User: The target is the viral A-type inclusion protein from Mesonia.

Target sequence: MKKTLLLIFSAMLLASCGETPKPSKEKIHYDESIDEILAVHDEVMPKMGELSSLIEKTETKIDTTIDGKRFKVVNQELKDAHDFMMTWMKDFGEKFPNALKDTTYASEEYKKREPLLKEEKEEVREMKDRVNSSIKSAEKLLTQTDK

Starting binder: SKKEALKEFILEQVPDAPEDAVDIFIDEYGDYWLKQFEEVAEADEAEREAAAEELIKFLVLFVKIHVRRLRKEWARLGITKGQRGAFRRARRRR

Predicted starting complex, target first:
Amino acid sequence: MKKTLLLIFSAMLLASCGETPKPSKEKIHYDESIDEILAVHDEVMPKMGELSSLIEKTETKIDTTIDGKRFKVVNQELKDAHDFMMTWMKDFGEKFPNALKDTTYASEEYKKREPLLKEEKEEVREMKDRVNSSIKSAEKLLTQTDK
Amino acid sequence: SKKEALKEFILEQVPDAPEDAVDIFIDEYGDYWLKQFEEVAEADEAEREAAAEELIKFLVLFVKIHVRRLRKEWARLGITKGQRGAFRRARRRR
Repeated sequence: MKKTLLLIFSAMLLASCGETPKPSKEKIHYDESIDEILAVHDEVMPKMGELSSLIEKTETKIDTTIDGKRFKVVNQELKDAHDFMMTWMKDFGEKFPNALKDTTYASEEYKKREPLLKEEKEEVREMKDRVNSSIKSAEKLLTQTDK
Repeated sequence: SKKEALKEFILEQVPDAPEDAVDIFIDEYGDYWLKQFEEVAEADEAEREAAAEELIKFLVLFVKIHVRRLRKEWARLGITKGQRGAFRRARRRR
């Protein structure tokens, strides 16, 4: 029993010392890029309920008056931002089906994926900016027209 | 309740999700997702099944990202399993 456990422990130590692979620089960069993209998404997720609420609220204020027409524009901007978020989610899931798994690719695959990561970093920031801008515009208009 | 039904559905679709993470998901997104499913249920019969399948795919992806985010946050803050209830209560006050 104790000799068997010592042998198992020793084998684990040797495997750890001699066989612990370092993740490649390409894998580190890829995983950090995925984490960066998802961090931006995590900033926007809490605002989905606020988007939905503002769409409903602004919709009730649409009419043919000057203010009612301003609410129509803002309501459409909110709807467009919501649609962009959903489209982004669909496209991300299709482009990066393994993003939520610990995956190692061959070096050539990281090269192929680098332009996809760059494009996705830009798209997720645009999505965040669109969501935040639409919320800001809606809140500003609602405040200005309450008085 | 509709939120209890949504929680049970999410746990069926994502069985590895921590129940505490799904509870937080429902707190923060439950009304949004219930509205989305209700709109699909009111859609034209010809499109309803395909729309529901697509919406379920989005829900599953949202839940998985949410779970990943919470696990990282719990690890960063040193939140143990026993502390998740207090974490949830503090988060609801934000």

Expert: All structures here are computer models, and every effect on binding is predicted from them, not measured.

User: What does K35I, in the binder's second helix, do in the first round?

Expert: It is predicted to leave binding about the same. The binder's Lys35 forms a hydrogen bond with target Ser52 and a salt bridge with target Glu56. Isoleucine can make neither and finds no lasting partner, and the salt bridge from binder Glu54 to target Lys90 also disappears. These polar links apparently contribute little. The starting design remains the template, the best design so far, on which each replacement is made.

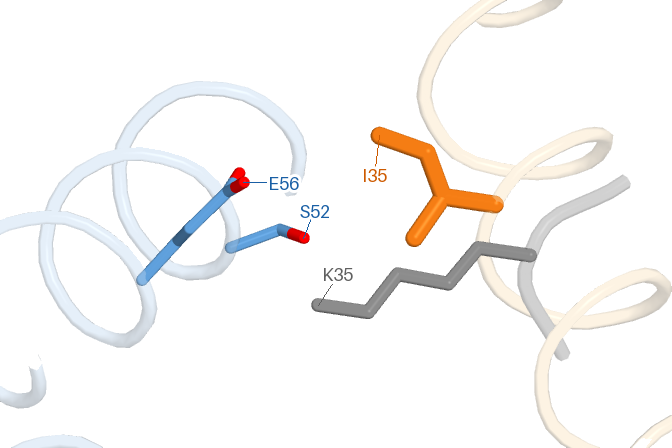
K35I beside target Ser52 and Glu56, with the old side chain in gray, the new one in orange and target residues in blue. Here and below, any dashes link polar atoms that lie close in one sampled model; only those that persist from model to model count as bonds in the text.

User: What about F58K, in the third helix?

Expert: Expected affinity hardly moves, so the template stays. Binder Phe58 rests against target Met86 and Lys90, whereas lysine only grazes those two and Met89. The Glu54 salt bridge is lost again, and binder Glu39 comes near the similarly charged target Glu56. The aromatic ring seems dispensable here.

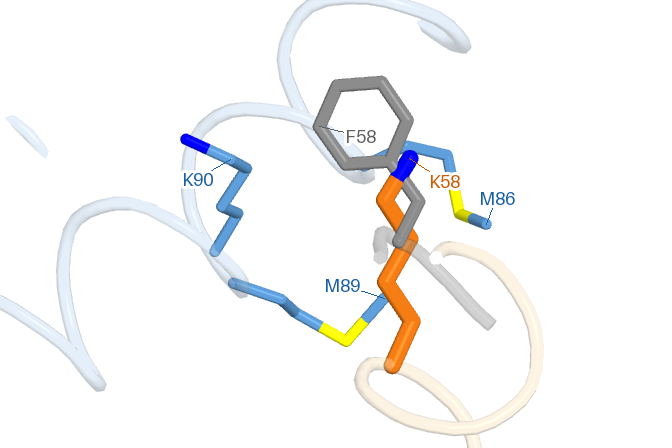
F58K with target Met86, Met89 and Lys90.

User: How does E54D fare in the same helix?

Expert: No real change in binding is predicted, and Glu54 is retained. Aspartate keeps the negative charge but is one carbon shorter, and it no longer pairs with target Lys90. Elsewhere, binder Phe62 gains contact with target His41. This again suggests that the Lys90 salt bridge is optional.

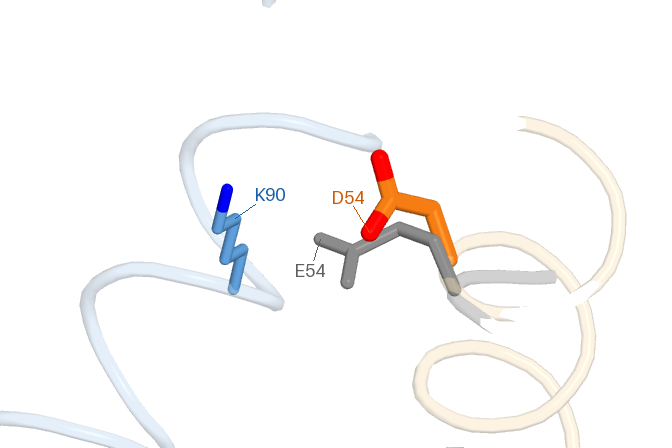
E54D with target Lys90.

User: What happens with Y32Q, in the second helix?

Expert: This replacement is expected to reduce affinity greatly, and it is dropped. Binder Tyr32 lies against target Met48, Ser52 and His82, and hydrogen bonds to that histidine. With glutamine, the binder cannot be placed reliably on the target, so there are no new contacts to interpret. Glutamine can form hydrogen bonds too, but it probably cannot stand in for the ring's broad surface and reach.

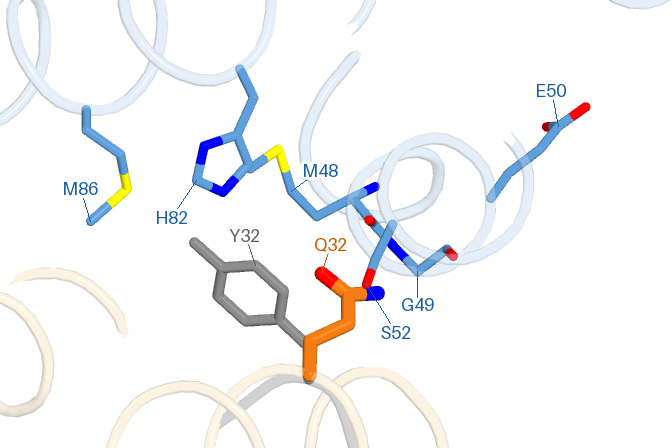
Y32Q laid onto the template's pose, with target Met48, Gly49, Glu50, Ser52, His82 and Met86.

User: And Y32T at that position?

Expert: It too is predicted to diminish binding sharply, so Tyr32 stays. Again the models yield no trustworthy arrangement of the complex. Threonine has a hydroxyl, but holds it close to the backbone, presumably too far back to reproduce tyrosine's bond to target His82.

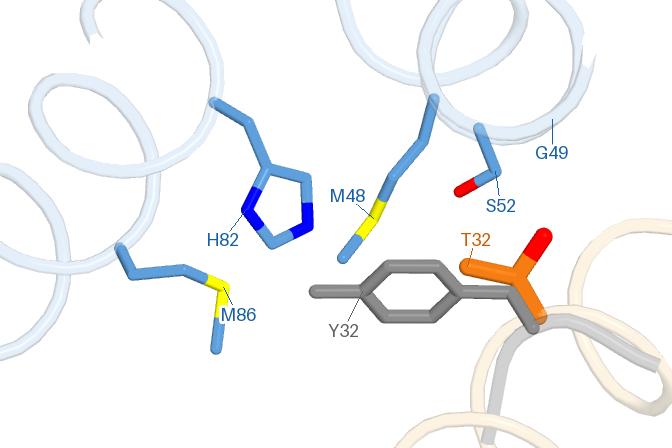
Y32T with target Met48, Gly49, Ser52, His82 and Met86.

User: What does the round with K35R show?

Expert: Affinity is expected to hold steady. Arginine preserves the positive charge, the hydrogen bond to target Ser52 and the salt bridge to Glu56, and it also leans against Glu56. Neither removing nor extending these contacts has made much difference, and the template keeps Lys35.

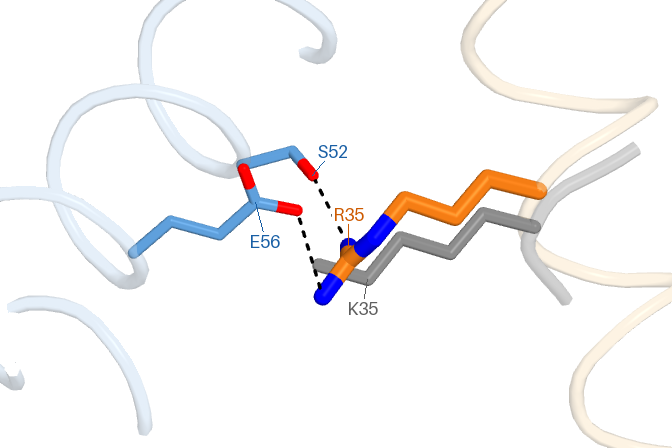
K35R with target Ser52 and Glu56.

User: How about L61F, in the third helix?

Expert: Predicted binding is essentially unchanged, and the replacement is not adopted. Binder Leu61 touches target Met89, while the larger phenylalanine also reaches Phe92 and Leu100. Its binder neighbor Phe62 picks up target His41. Touching more of this hydrophobic patch does not by itself make a better design.

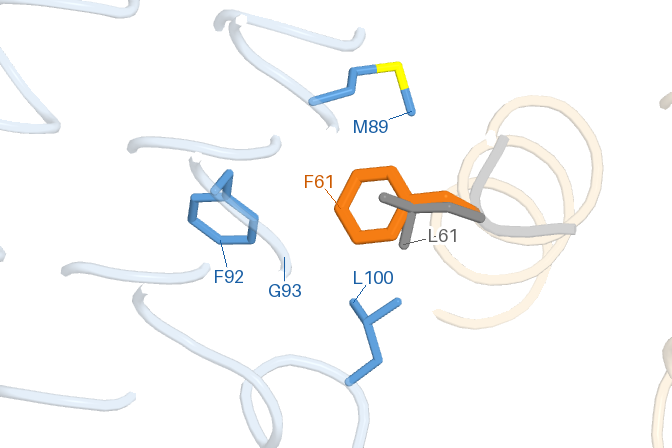
L61F with target Met89, Phe92, Gly93 and Leu100.

User: What comes of F62N, one residue along?

Expert: F62N is predicted to boost binding. Binder Phe62 sits among target Met45, Met85 and Met89, and the smaller, polar asparagine exchanges that packing for a hydrogen bond to target His41. Meanwhile, binder Tyr32 and Trp33 gain contact with target Met45, and binder Phe58 with target Met89. The new bond may help, or removing a bulky ring may let the surrounding residues settle against the methionines. This variant becomes the template.

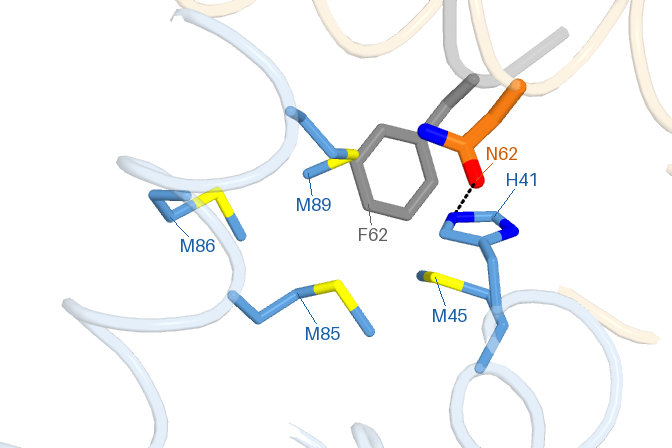
F62N with target His41, Met45, Met85, Met86 and Met89.

User: On that template, what does K35N do?

Expert: It is expected to have little effect on affinity and is not carried forward. The salt bridge from binder Lys35 to target Glu56 gives way to a faint contact from the short, neutral asparagine, while binder Tyr32 gains contact with target Gly49. Position 35 thus tolerates hydrophobic, positive and neutral polar side chains.

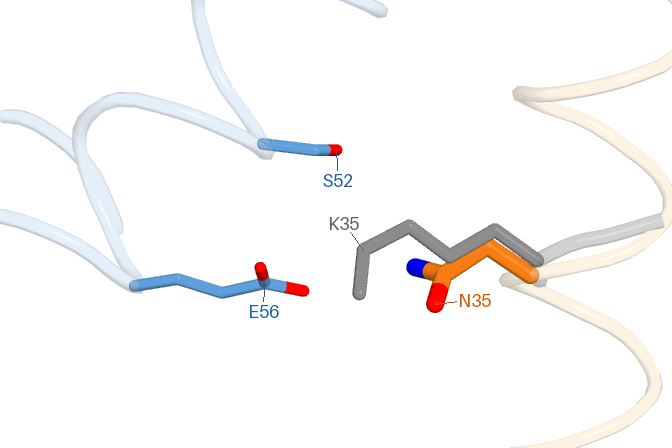
K35N with target Ser52 and Glu56.

User: What is the outcome for Y32L?

Expert: Leucine is expected to reduce affinity, so the template keeps its tyrosine. Here binder Tyr32 presses against target Met45 and Met48 and hydrogen bonds to His82, whereas leucine meets target Pro46 instead. The Lys35 salt bridge is also lost. Binder Arg68 gains contacts with target Ala99 and Leu100, and binder Lys72 with target Asp35, but these do not compensate. Taken with glutamine and threonine, this suggests that the site needs a large ring and a polar tip together.

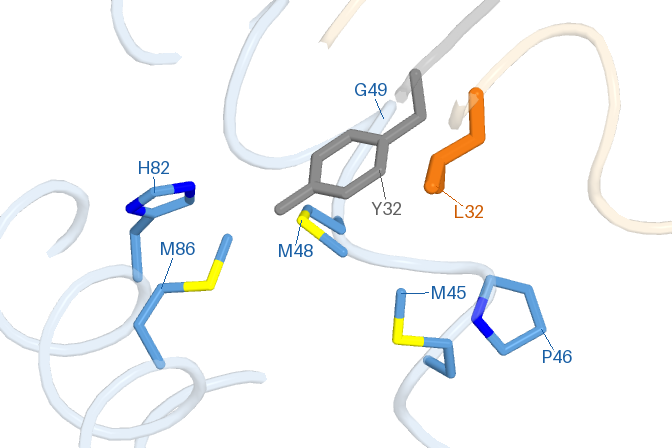
Y32L with target Met45, Pro46, Met48, Gly49, His82 and Met86.

User: And L61V, back in the third helix?

Expert: This one is expected to enhance affinity greatly, and it joins F62N in the template. Valine touches target Met89 just as leucine does, so the visible differences lie elsewhere. Binder Tyr32 and Trp33 now reach target Met86, and binder Asn62 rests on target Met45 while losing its hydrogen bond to His41. Binder Tyr29 lets go of target Pro46, and binder Phe58 of target Met89.

Since enlarging residue 61 made no difference on the earlier template, one possible reading is that a compact side chain lets the binder's helices seat better. The contacts alone do not explain so large a gain.

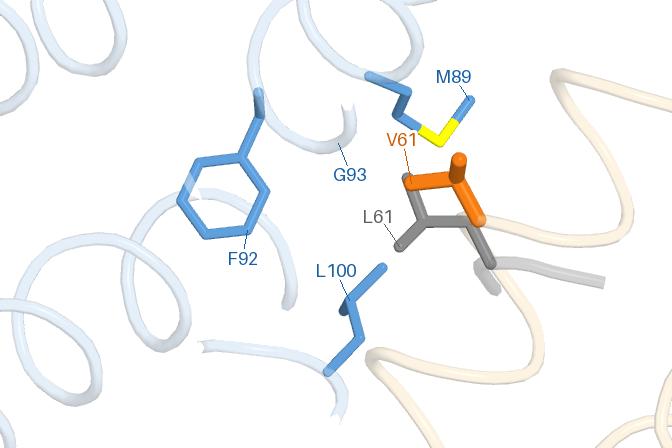
L61V with target Met89, Phe92, Gly93 and Leu100.

User: What does R69H do, farther along that helix?

Expert: It is predicted to diminish binding severely, and Arg69 stays. The binder's arginine stretches across target Leu38, Ala39 and Asp42 and forms a salt bridge with the aspartate. Histidine, shorter and mostly uncharged, manages only a hydrogen bond to Asp42, and binder Val61 loses touch with target Met89. Both length and charge probably matter, though this round cannot separate them.

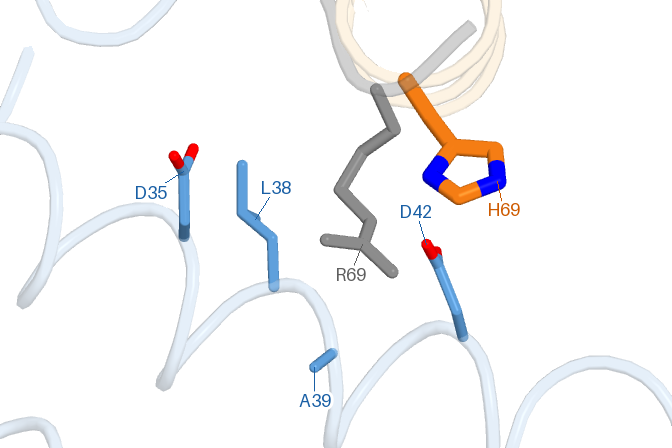
R69H with target Asp35, Leu38, Ala39 and Asp42.

User: How does F58M compare with the template?

Expert: Methionine is predicted to boost binding, so the template now carries F58M, L61V and F62N. Binder Met58 lies against target Met86 and Lys90, the same partners as phenylalanine, and the only other change is that binder Tyr32 leaves Met86. The contacts offer no clear explanation. A flexible, nonpolar chain may fit this surface better than a rigid ring. Lysine, also flexible but charged, brought no gain, although that was on the starting design.

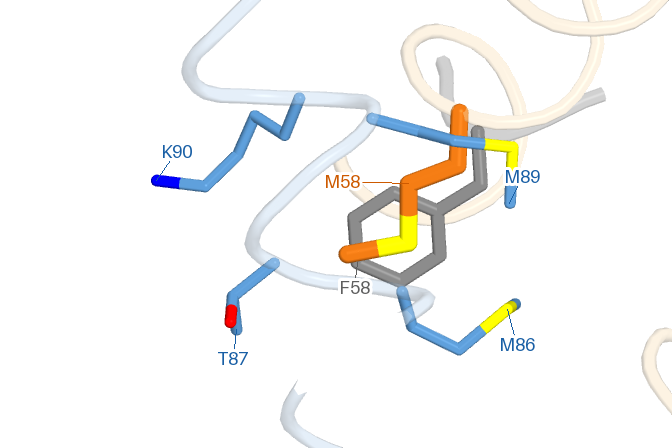
F58M with target Met86, Thr87, Met89 and Lys90.

User: What about K64A, also in the third helix?

Expert: Binding is predicted to stay level, and the template is unchanged. Binder Lys64 touches Leu100 in a target loop, and alanine maintains that contact. The part of the side chain nearest the backbone seems sufficient, with little owed to the charged end.

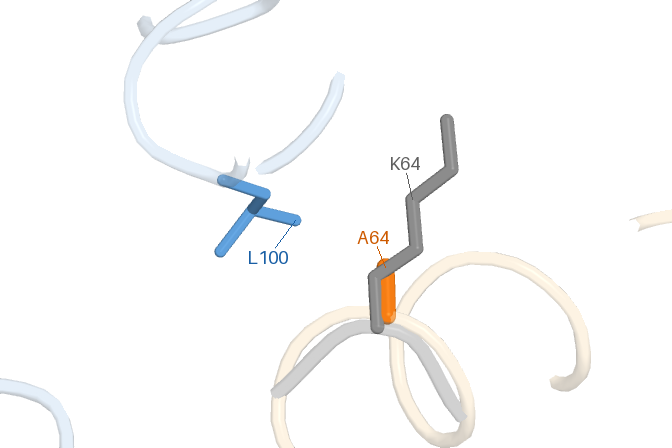
K64A with target Leu100.

User: What follows from Y29V, in the second helix?

Expert: Expected affinity is about the same, so Tyr29 remains. Valine contacts target Met45 as the tyrosine does, and binder Trp33 now reaches that methionine too. A small hydrophobic side chain appears able to do this tyrosine's job.

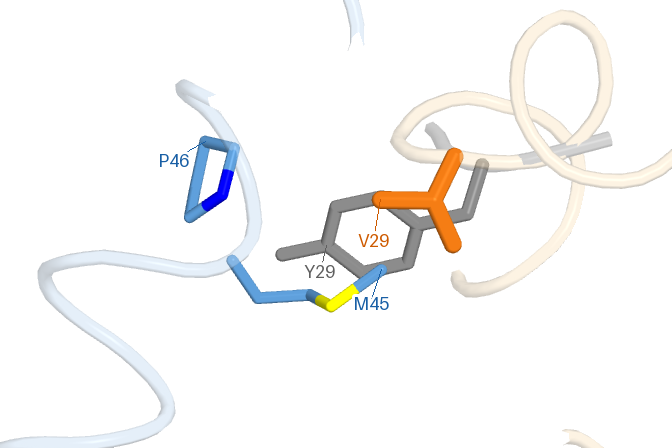
Y29V with target Met45 and Pro46.

User: How does K57N turn out, in the third helix?

Expert: It makes no appreciable difference to predicted binding and is left out. Binder Lys57 only brushes target Lys90, and asparagine has no consistent partner, as suits a position at the edge of the interface. Binder Trp33 again gains contact with target Met45, without evident benefit.

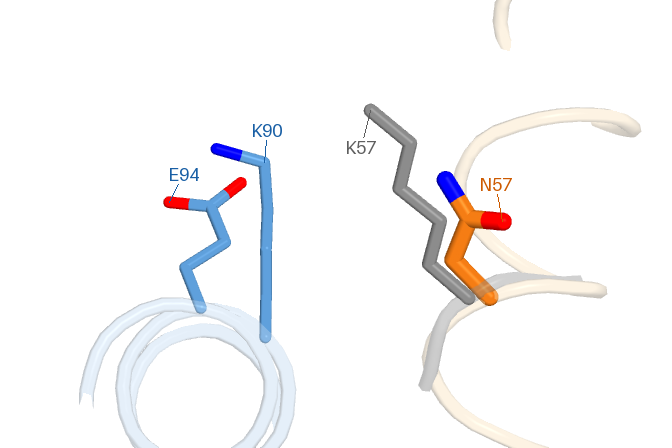
K57N with target Lys90 and Glu94.

User: And what does Y29T do?

Expert: Threonine is expected to reduce affinity, so the template stands. Like tyrosine, it touches target Met45. Binder Trp33 also gains Met45 and binder Asn62 hydrogen bonds to target His41, so lost contacts do not account for the decline. Threonine is nearly the shape of the tolerated valine, with a hydroxyl in place of a methyl. That polar group may sit poorly against the methionine, where valine and tyrosine's ring both offer nonpolar surface.

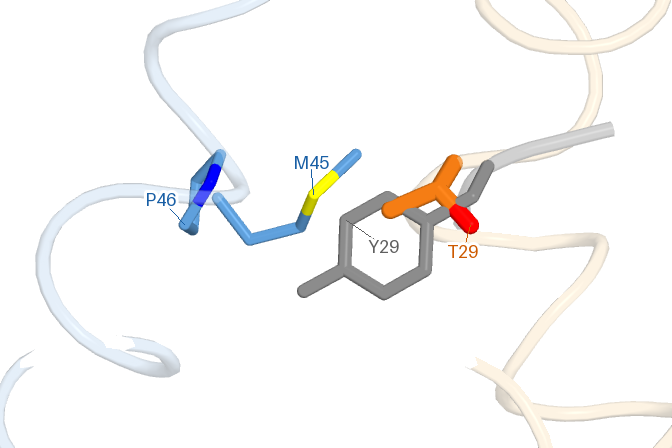
Y29T with target Met45 and Pro46.

User: Which design is best overall?

Expert: It is the template carrying F58M, L61V and F62N. Together these replacements are expected to enhance affinity greatly over the start, and the interface is modelled with confidence.

Its sequence is: SKKEALKEFILEQVPDAPEDAVDIFIDEYGDYWLKQFEEVAEADEAEREAAAEELIKMLVVNVKIHVRRLRKEWARLGITKGQRGAFRRARRRR

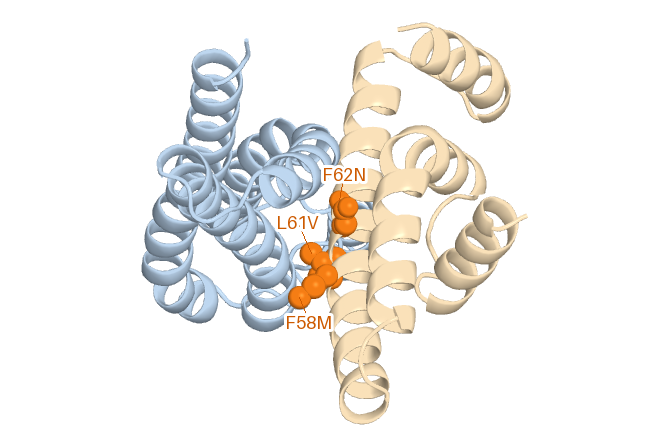
The whole final complex, with the target in pale blue, the binder in pale orange and the side chains that differ from the start as orange spheres.

User: What does this target want from a binder?

Expert: The predictions favor two anchors on the binder. Tyr32 lays its ring against target Met45 and Met48 and hydrogen bonds to His82, while the long, positive Arg69 pairs with target Asp42. Facing target Met45, Met86 and Met89, they favor modest size over bulk: flexible methionine at binder position 58, compact valine at 61 and asparagine at 62.

In the final model, binder Trp33 covers target Met86 and Met89, binder Ile65 meets target Leu38, His41 and Leu100, and binder Arg68 and Lys72 form salt bridges with target Asp35. No round replaces these residues, so their importance is untested.

Binder positions 35, 54, 57 and 64 tolerate the replacements tried, and position 29 seems to need nonpolar surface, whether from tyrosine or valine. The predictions argue against giving up Tyr32 or Arg69, placing threonine at 29, or keeping bulky side chains at 58, 61 and 62 simply because the target surface opposite is hydrophobic.